# Interface mutations in a minibinder against a pyridoxamine 5'-phosphate oxidase family protein

The target was a pyridoxamine 5'-phosphate oxidase family protein from an Acidimicrobiales bacterium.

Target sequence: MTTWQHLATAAPDLAARARAVLASSTNAVLGTVRADGSPRLSGIDPWFSRTQLCFGSMPAARKLADLARDPRLALHSVPWESRRPAEGEDLASVIEADVKVAGRARAVTDRAELHELAEAFAAHRGFPMPGDPDEAEEDDGGAMFTVEIDALALTSVADDQLVIEMWSPDGGLRTVRRD

Starting binder sequence: SKEELAKIIRKMLRALFKLLFYLSQMLNDIDDDDDDDSETKEKIQKMIEIGIAMMFALDELLAELESQ

Predicted starting complex, target first:
């Protein structure tokens, strides 16, 4: 099982920059696998809890059923550009970066871990955490997940080149440049 | 009693956390390309803003009650 911590240990500069891209928004795109094997795209609000990349789902969301059957996922950051280009402006000059993750969802069921993820979510959205529950909370069908990483890529533009920095547990860090 | 009020506020804070969490996931899961309702997205965003303000207000009140 490869977590974000493994990436951060193996490639700390890449992990820090990829985290910054994902954390720059309360929005990202998630790909999951439908029952018939076809892809589904949906929006998520990803966040980080210490060394774990996290996302959630409300009850009865279709992505929740997809992940229960097949935990494979793809995740893509939303902002390829930080602003709309001005008239006549070169698009390359406004493109910052994007992040792609291929991996698997792990449903979090442990109460202490769920509380930790909730604290991090509250911090991510900028509101106070309500404190520890005094008693067991009822399962309402919603979920929190952490991401196990099969591969990550950070794409950016530098010196008029497309720069792709890739990492996987077996392949390590690799960089490709394209004109 | 103050203890009873504090317990109620804690339950409200936990419920409000779940609301904010689910609204945040739902906001991103709305498909803007179908029979899009950008008005619905705006309403959800406003509900999130109000909910965050309520979290702060309730948290402050709880702190006052516990500092007796």
């Amino acid at each position: 099982m490869t977590t974000w911590q493994h990436l951060a240990t193996a490639a700390p500069d890449l992990a820090a920059r990829a985290r910054a891209v994902l954390a720059s928004s309360t929005n990202a795109v998630l790909g999951t696998v439908r029952a018939d094997g076809s892809p589904r795209l949906s929006g998520i609000d990803p966040w980080f809890s210490r060394t774990q990349l996290c996302f959630g789902s409300m009850p009865a969301a279709r992505k929740l059923a997809d992940l229960a059957r097949d935990p494979r996922l793809a995740l893509h950051s939303v902002p390829w550009e930080s602003r709309r280009p001005a008239e006549g402006e070169d698009l390359a000059s406004v493109i910052e970066a994007d992040v792609k993750v291929a991996g698997r969802a792990r449903a979090v069921t442990d109460r202490a871990e769920l509380h930790e993820l909730a604290e991090a979510f509250a911090a991510h959205r900028g509101f106070p955490m309500p404190g520890d529950p005094d008693e067991a909370e009822e399962d309402d069908g919603g979920a929190m997940f952490t991401v196990e990483i099969d591969a990550l890529a950070l794409t950016s533009v530098a010196d008029d080149q497309l720069v792709i920095e890739m990492w996987s547990p077996d392949g390590g860090l690799r960089t490709v440049r394209r004109d | 009693s103050k203890e009873e009020l504090a317990k109620i506020i804690r339950k409200m804070l936990r419920a409000l956390f779940k609301l904010l969490f689910y609204l945040s996931q739902m906001l991103n899961d709305i498909d803007d390309d179908d029979d899009d309702d950008s008005e619905t997205k705006e309403k959800i965003q406003k509900m999130i803003e109000i909910g965050i303000a309520m979290m702060f207000a309730l948290d402050e009140l709880l702190a006052e009650l516990e500092s007796q």

All structures and binding outcomes described here were computed predictions, not laboratory measurements.

## The hydrophobic face and its margins

The first design carried M55Q in the binder's second helix, where Met55 had rested against target Phe127 and Pro128. The predicted effect was negative, and the starting sequence remained the current lead. Gln55 kept the proline contact but lost the phenylalanine, suggesting that a polar amide suited this aromatic surface less well than methionine did.

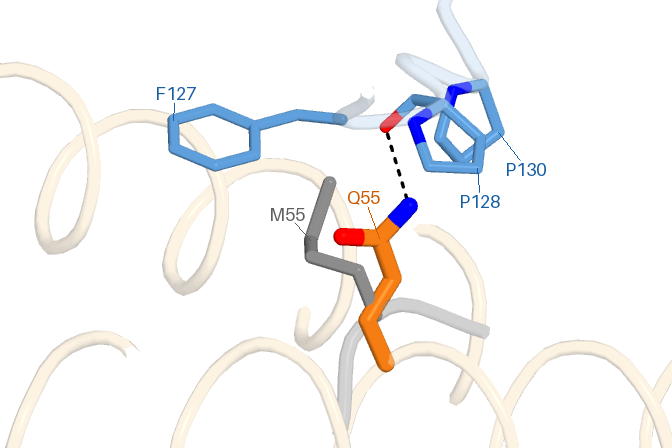
M55Q beside target Phe127, Pro128 and Pro130, with the old side chain in gray, the new in orange and target residues in blue. These views use one predicted model apiece and draw its polar contacts as dashes; the text goes by what most predictions agree on, which may be fewer bonds.

In the first helix, F17Y added a hydroxyl to a ring seated among target Ala118, Phe121, Phe127, Met129, Pro130 and Met144. Predicted binding was essentially unchanged, and the mutation was not kept. Tyr17 hydrogen-bonded to the Ala118 backbone but lost Phe121 and Met144, so gain and loss may have cancelled.

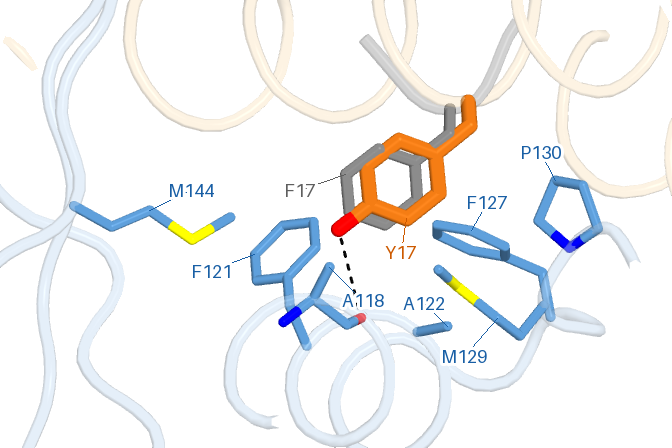
F17Y among target Ala118, Phe121, Phe127 and Met144.

Y22G removed a binder side chain that lay against target Met58, Pro59, Asp140 and Gly142 and hydrogen-bonded to Asp140. This design ranked worse than the current lead. Gly22 only grazed Met58, and the flexibility of glycine may have loosened the helix as well.

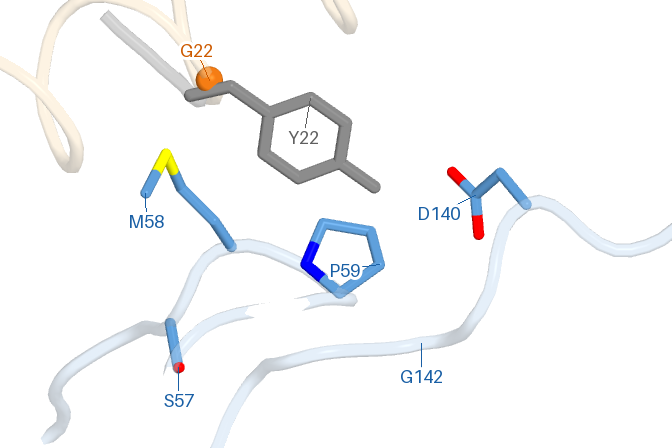
Y22G near target Met58, Pro59, Asp140 and Gly142.

F17P returned to the binder ring lodged between target Phe121, Phe127 and their neighbours. It was predicted to impair binding. No reliable pose emerged, but proline both removes the aromatic ring and interrupts helical hydrogen bonding, and either could have been responsible.

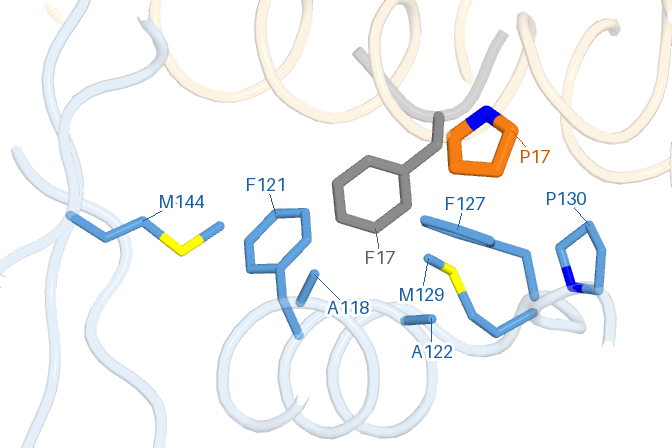
F17P with target Ala118, Phe121, Phe127 and Met129.

In the second helix, I48L altered a residue that only brushed target Arg125. The design ranked about level with the current lead and was set aside. Leu48 made the same marginal contact, which probably explains why side-chain branching mattered little.

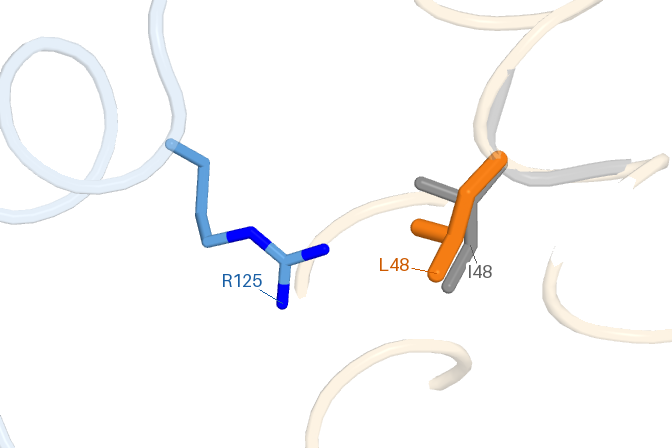
I48L beside target Arg125.

## The pocket at target Trp47

F21I replaced a binder ring that nestled against target Trp47, Gly56, Phe121 and Met144. The result was a far poorer predicted binder. The complex could not be modelled with confidence, although the shorter, branched isoleucine plausibly failed to fill a site suited to a flat ring.

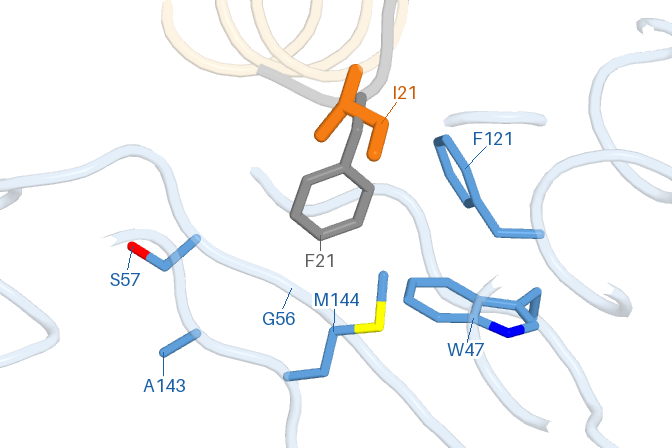
F21I with target Trp47, Gly56, Phe121 and Met144.

F21V exchanged the same ring for a still smaller side chain. Its predicted effect was strongly negative, again without a dependable pose. Together, the two designs suggested that hydrophobicity alone was insufficient, and that the size or aromatic shape of binder Phe21 mattered.

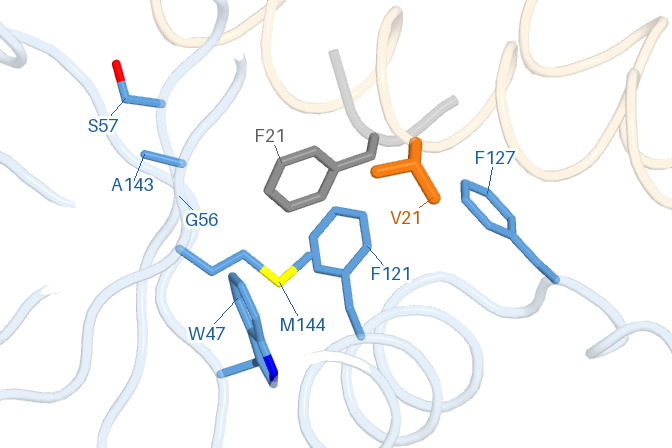
F21V with target Trp47, Phe121, Phe127 and Met144.

## Along the first helix

N28A shortened a binder asparagine that touched target Asn27, Gly43 and Ile44 and hydrogen-bonded to the backbone at Thr26, Gly43 and Ile44. The design was predicted to bind better and became the current lead. Ala28 sat against target Ile44 and Asp45, while binder Asp29 gained a hydrogen bond to the Gly43 backbone. Alanine favors helices and is cheaper to bury than an amide, which may have outweighed the lost bonds.

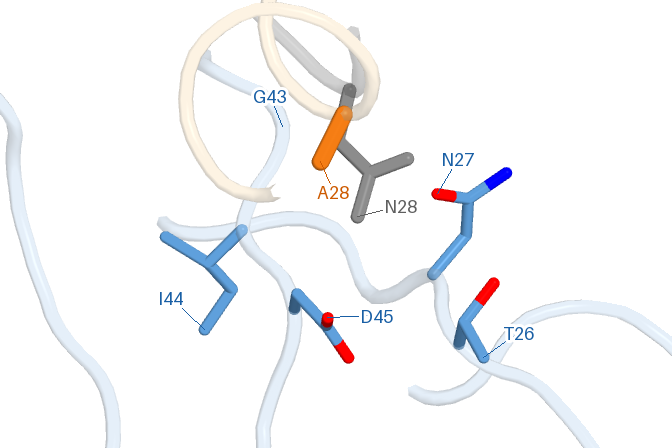
N28A near target Thr26, Asn27, Gly43, Ile44 and Asp45.

On this background, Y22R put a positive charge in place of the ring spanning target Met58, Pro59, Asp140 and Gly142. It ranked worse. Arg22 formed a salt bridge with Asp140 but gave up the ring's other contacts, and binder Lys18 lost its own bridge to that aspartate. The new charge thus appeared to displace an ion pair at this site instead of adding one.

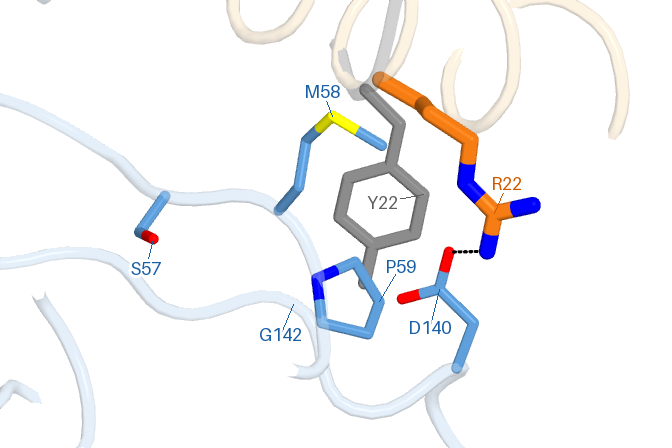
Y22R near target Met58, Pro59 and Asp140.

S24Y enlarged a binder serine that touched target Phe121 and hydrogen-bonded to Arg125. The predicted effect was positive, and the mutation joined N28A in the current lead. Tyr24 leaned against both target residues without that hydrogen bond, probably offering them a broader surface than serine could.

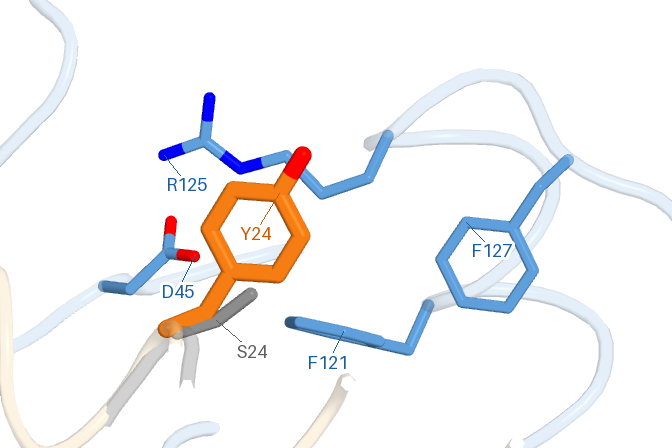
S24Y beside target Asp45, Phe121 and Arg125.

L13M changed a binder leucine in contact with target Pro130. It was predicted to improve binding, making N28A+S24Y+L13M the current lead. Met13 met the same proline, so the contacts did not explain the gain, though an unbranched, flexible chain may have fitted more closely.

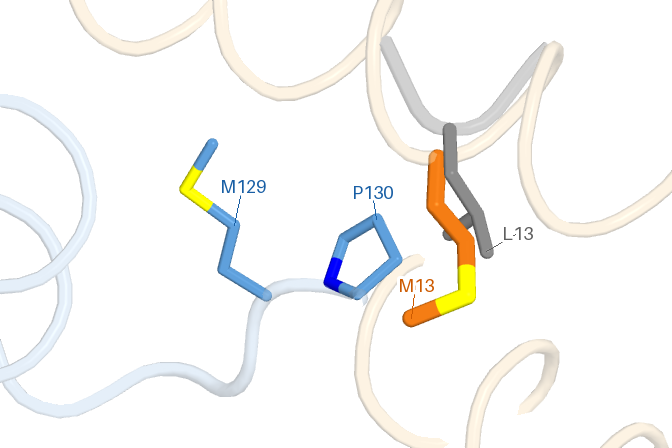
L13M beside target Met129 and Pro130.

Q25N took one methylene from a binder glutamine lying against target Gly56 and Ser57. The predicted effect was neutral, and glutamine was retained. Asn25 only skimmed those residues and target Asp45, suggesting that close contact here contributed little.

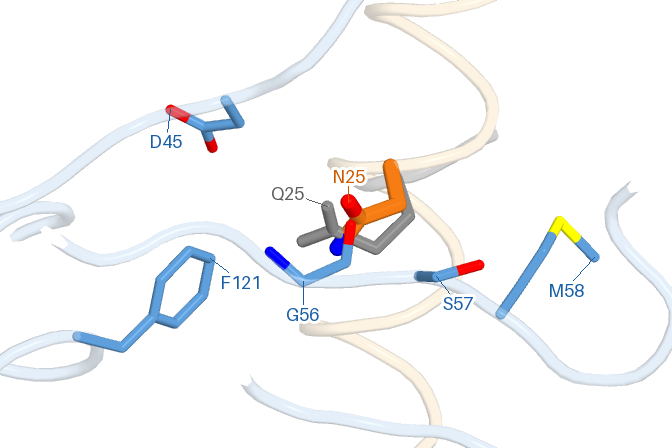
Q25N near target Asp45, Gly56 and Ser57.

L20W introduced an indole where binder Leu20 had met target Phe127. This design was predicted to bind far worse. Trp20 reached target Phe121 and Arg125 as well as Phe127, so lost contacts were not the explanation. Its bulk may instead have crowded a space bordered by binder Phe17 and Tyr24.

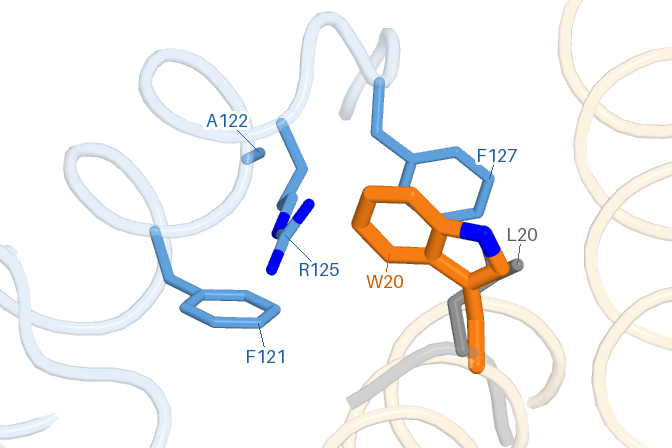
L20W among target Phe121, Ala122, Arg125 and Phe127.

## The polar rim and neighbouring aromatic sites

D29P replaced the binder aspartate that formed a salt bridge with target Lys63. The design was a poorer predicted binder than the current lead. Pro29 touched target Asn27 instead, and the missing charge pair, the constrained backbone or both could have accounted for the decline.

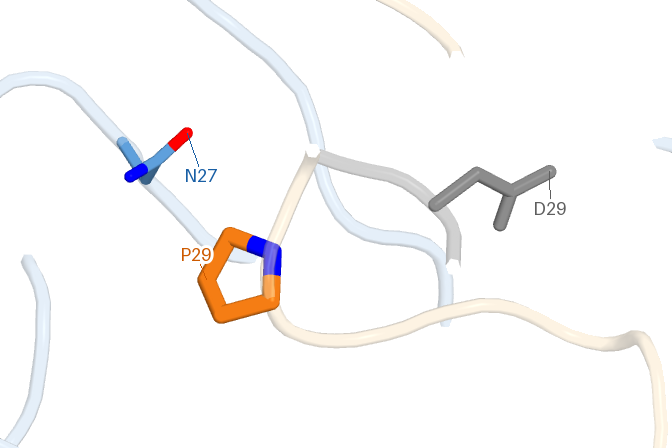
D29P beside target Asn27, with the old binder superimposed on the new pose.

Y22N substituted a small amide for the binder ring covering target Met58, Pro59, Asp140 and Gly142. It ranked about the same as the current lead, which kept tyrosine. Asn22 made only glancing contacts, and binder Lys18 again lost its bridge to Asp140. Neither the ring nor that bridge therefore seemed essential in this background. The earlier penalties may have reflected properties particular to glycine and arginine, or the different sequences in which they were tried.

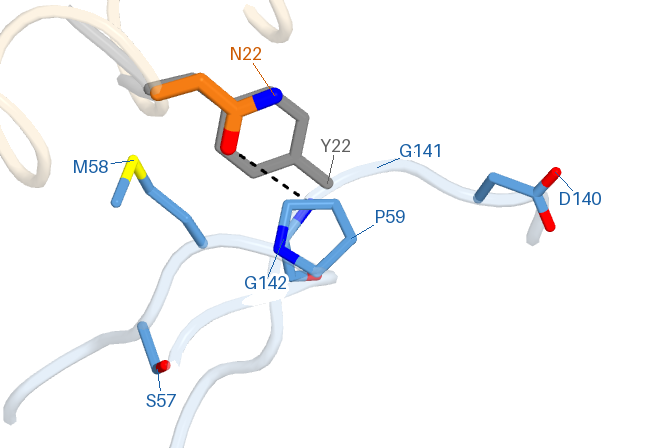
Y22N near target Met58, Pro59, Asp140 and Gly142.

Y24P exchanged the binder tyrosine resting on target Phe121 and Arg125 for proline. It was predicted to impair binding severely. Pro24 retained only Arg125, and neighbouring binder Gln25 lost its contacts with target Gly56 and Ser57, consistent with helix distortion compounding the loss of the ring.

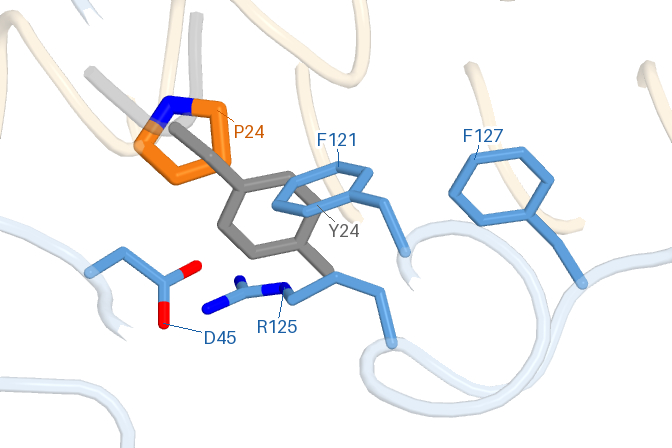
Y24P beside target Phe121, Arg125 and Phe127.

R14A truncated a binder arginine that, in the current lead, only lightly touched target Pro130, Glu135 and Glu137. Predicted binding scarcely changed, and the mutation was not adopted. Ala14 made contact with Glu135. The arginine's salt bridges had come and gone between designs, suggesting that they were loose and dispensable.

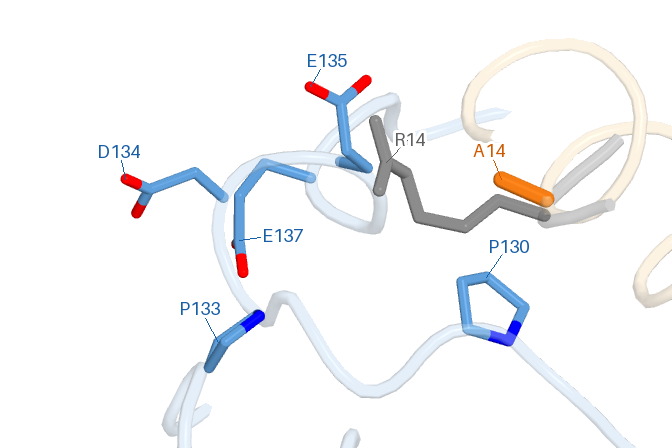
R14A near target Pro130, Glu135 and Glu137.

## The interface as a whole

The best design overall was L13M+S24Y+N28A, which was predicted to bind far better than the starting sequence and had a confidently modelled interface.

Final binder sequence: SKEELAKIIRKMMRALFKLLFYLYQMLADIDDDDDDDSETKEKIQKMIEIGIAMMFALDELLAELESQ

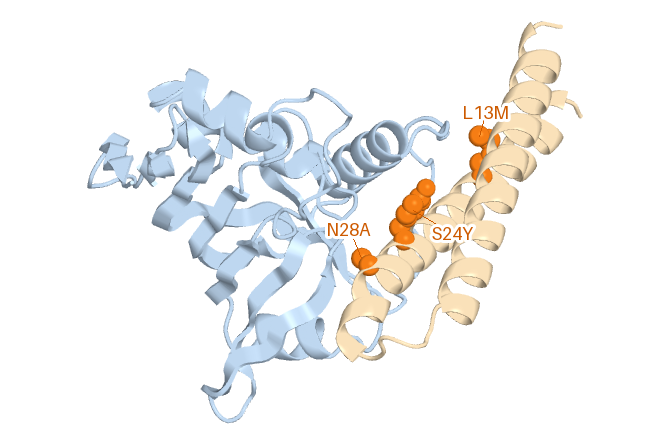
The final complex, with the target in pale blue, the binder in pale orange and side chains that differ from the start as orange spheres.

The predictions favored a first helix presenting a closely fitted hydrophobic face to target Trp47, Phe121, Phe127 and Met144. On the binder, this meant phenylalanine at position 21, phenylalanine or tyrosine at 17, and the moderate bulk of leucine at 20. Methionine at 13, tyrosine at 24 and a small alanine at 28 each improved predicted binding. Met55 supported this face from the second helix, and Asp29, paired with target Lys63, was preferred to proline. Binder positions 14, 25 and 48 tolerated the single alternatives tried, while position 22 accepted tyrosine or asparagine.

The predictions disfavored smaller branched side chains at binder position 21, tryptophan at 20, glutamine at 55, glycine or arginine at 22, and proline at 17, 24 or 29. Overall, they appeared to reward an intact helix and side chains sized to their sites more than additional hydrogen bonds or charges.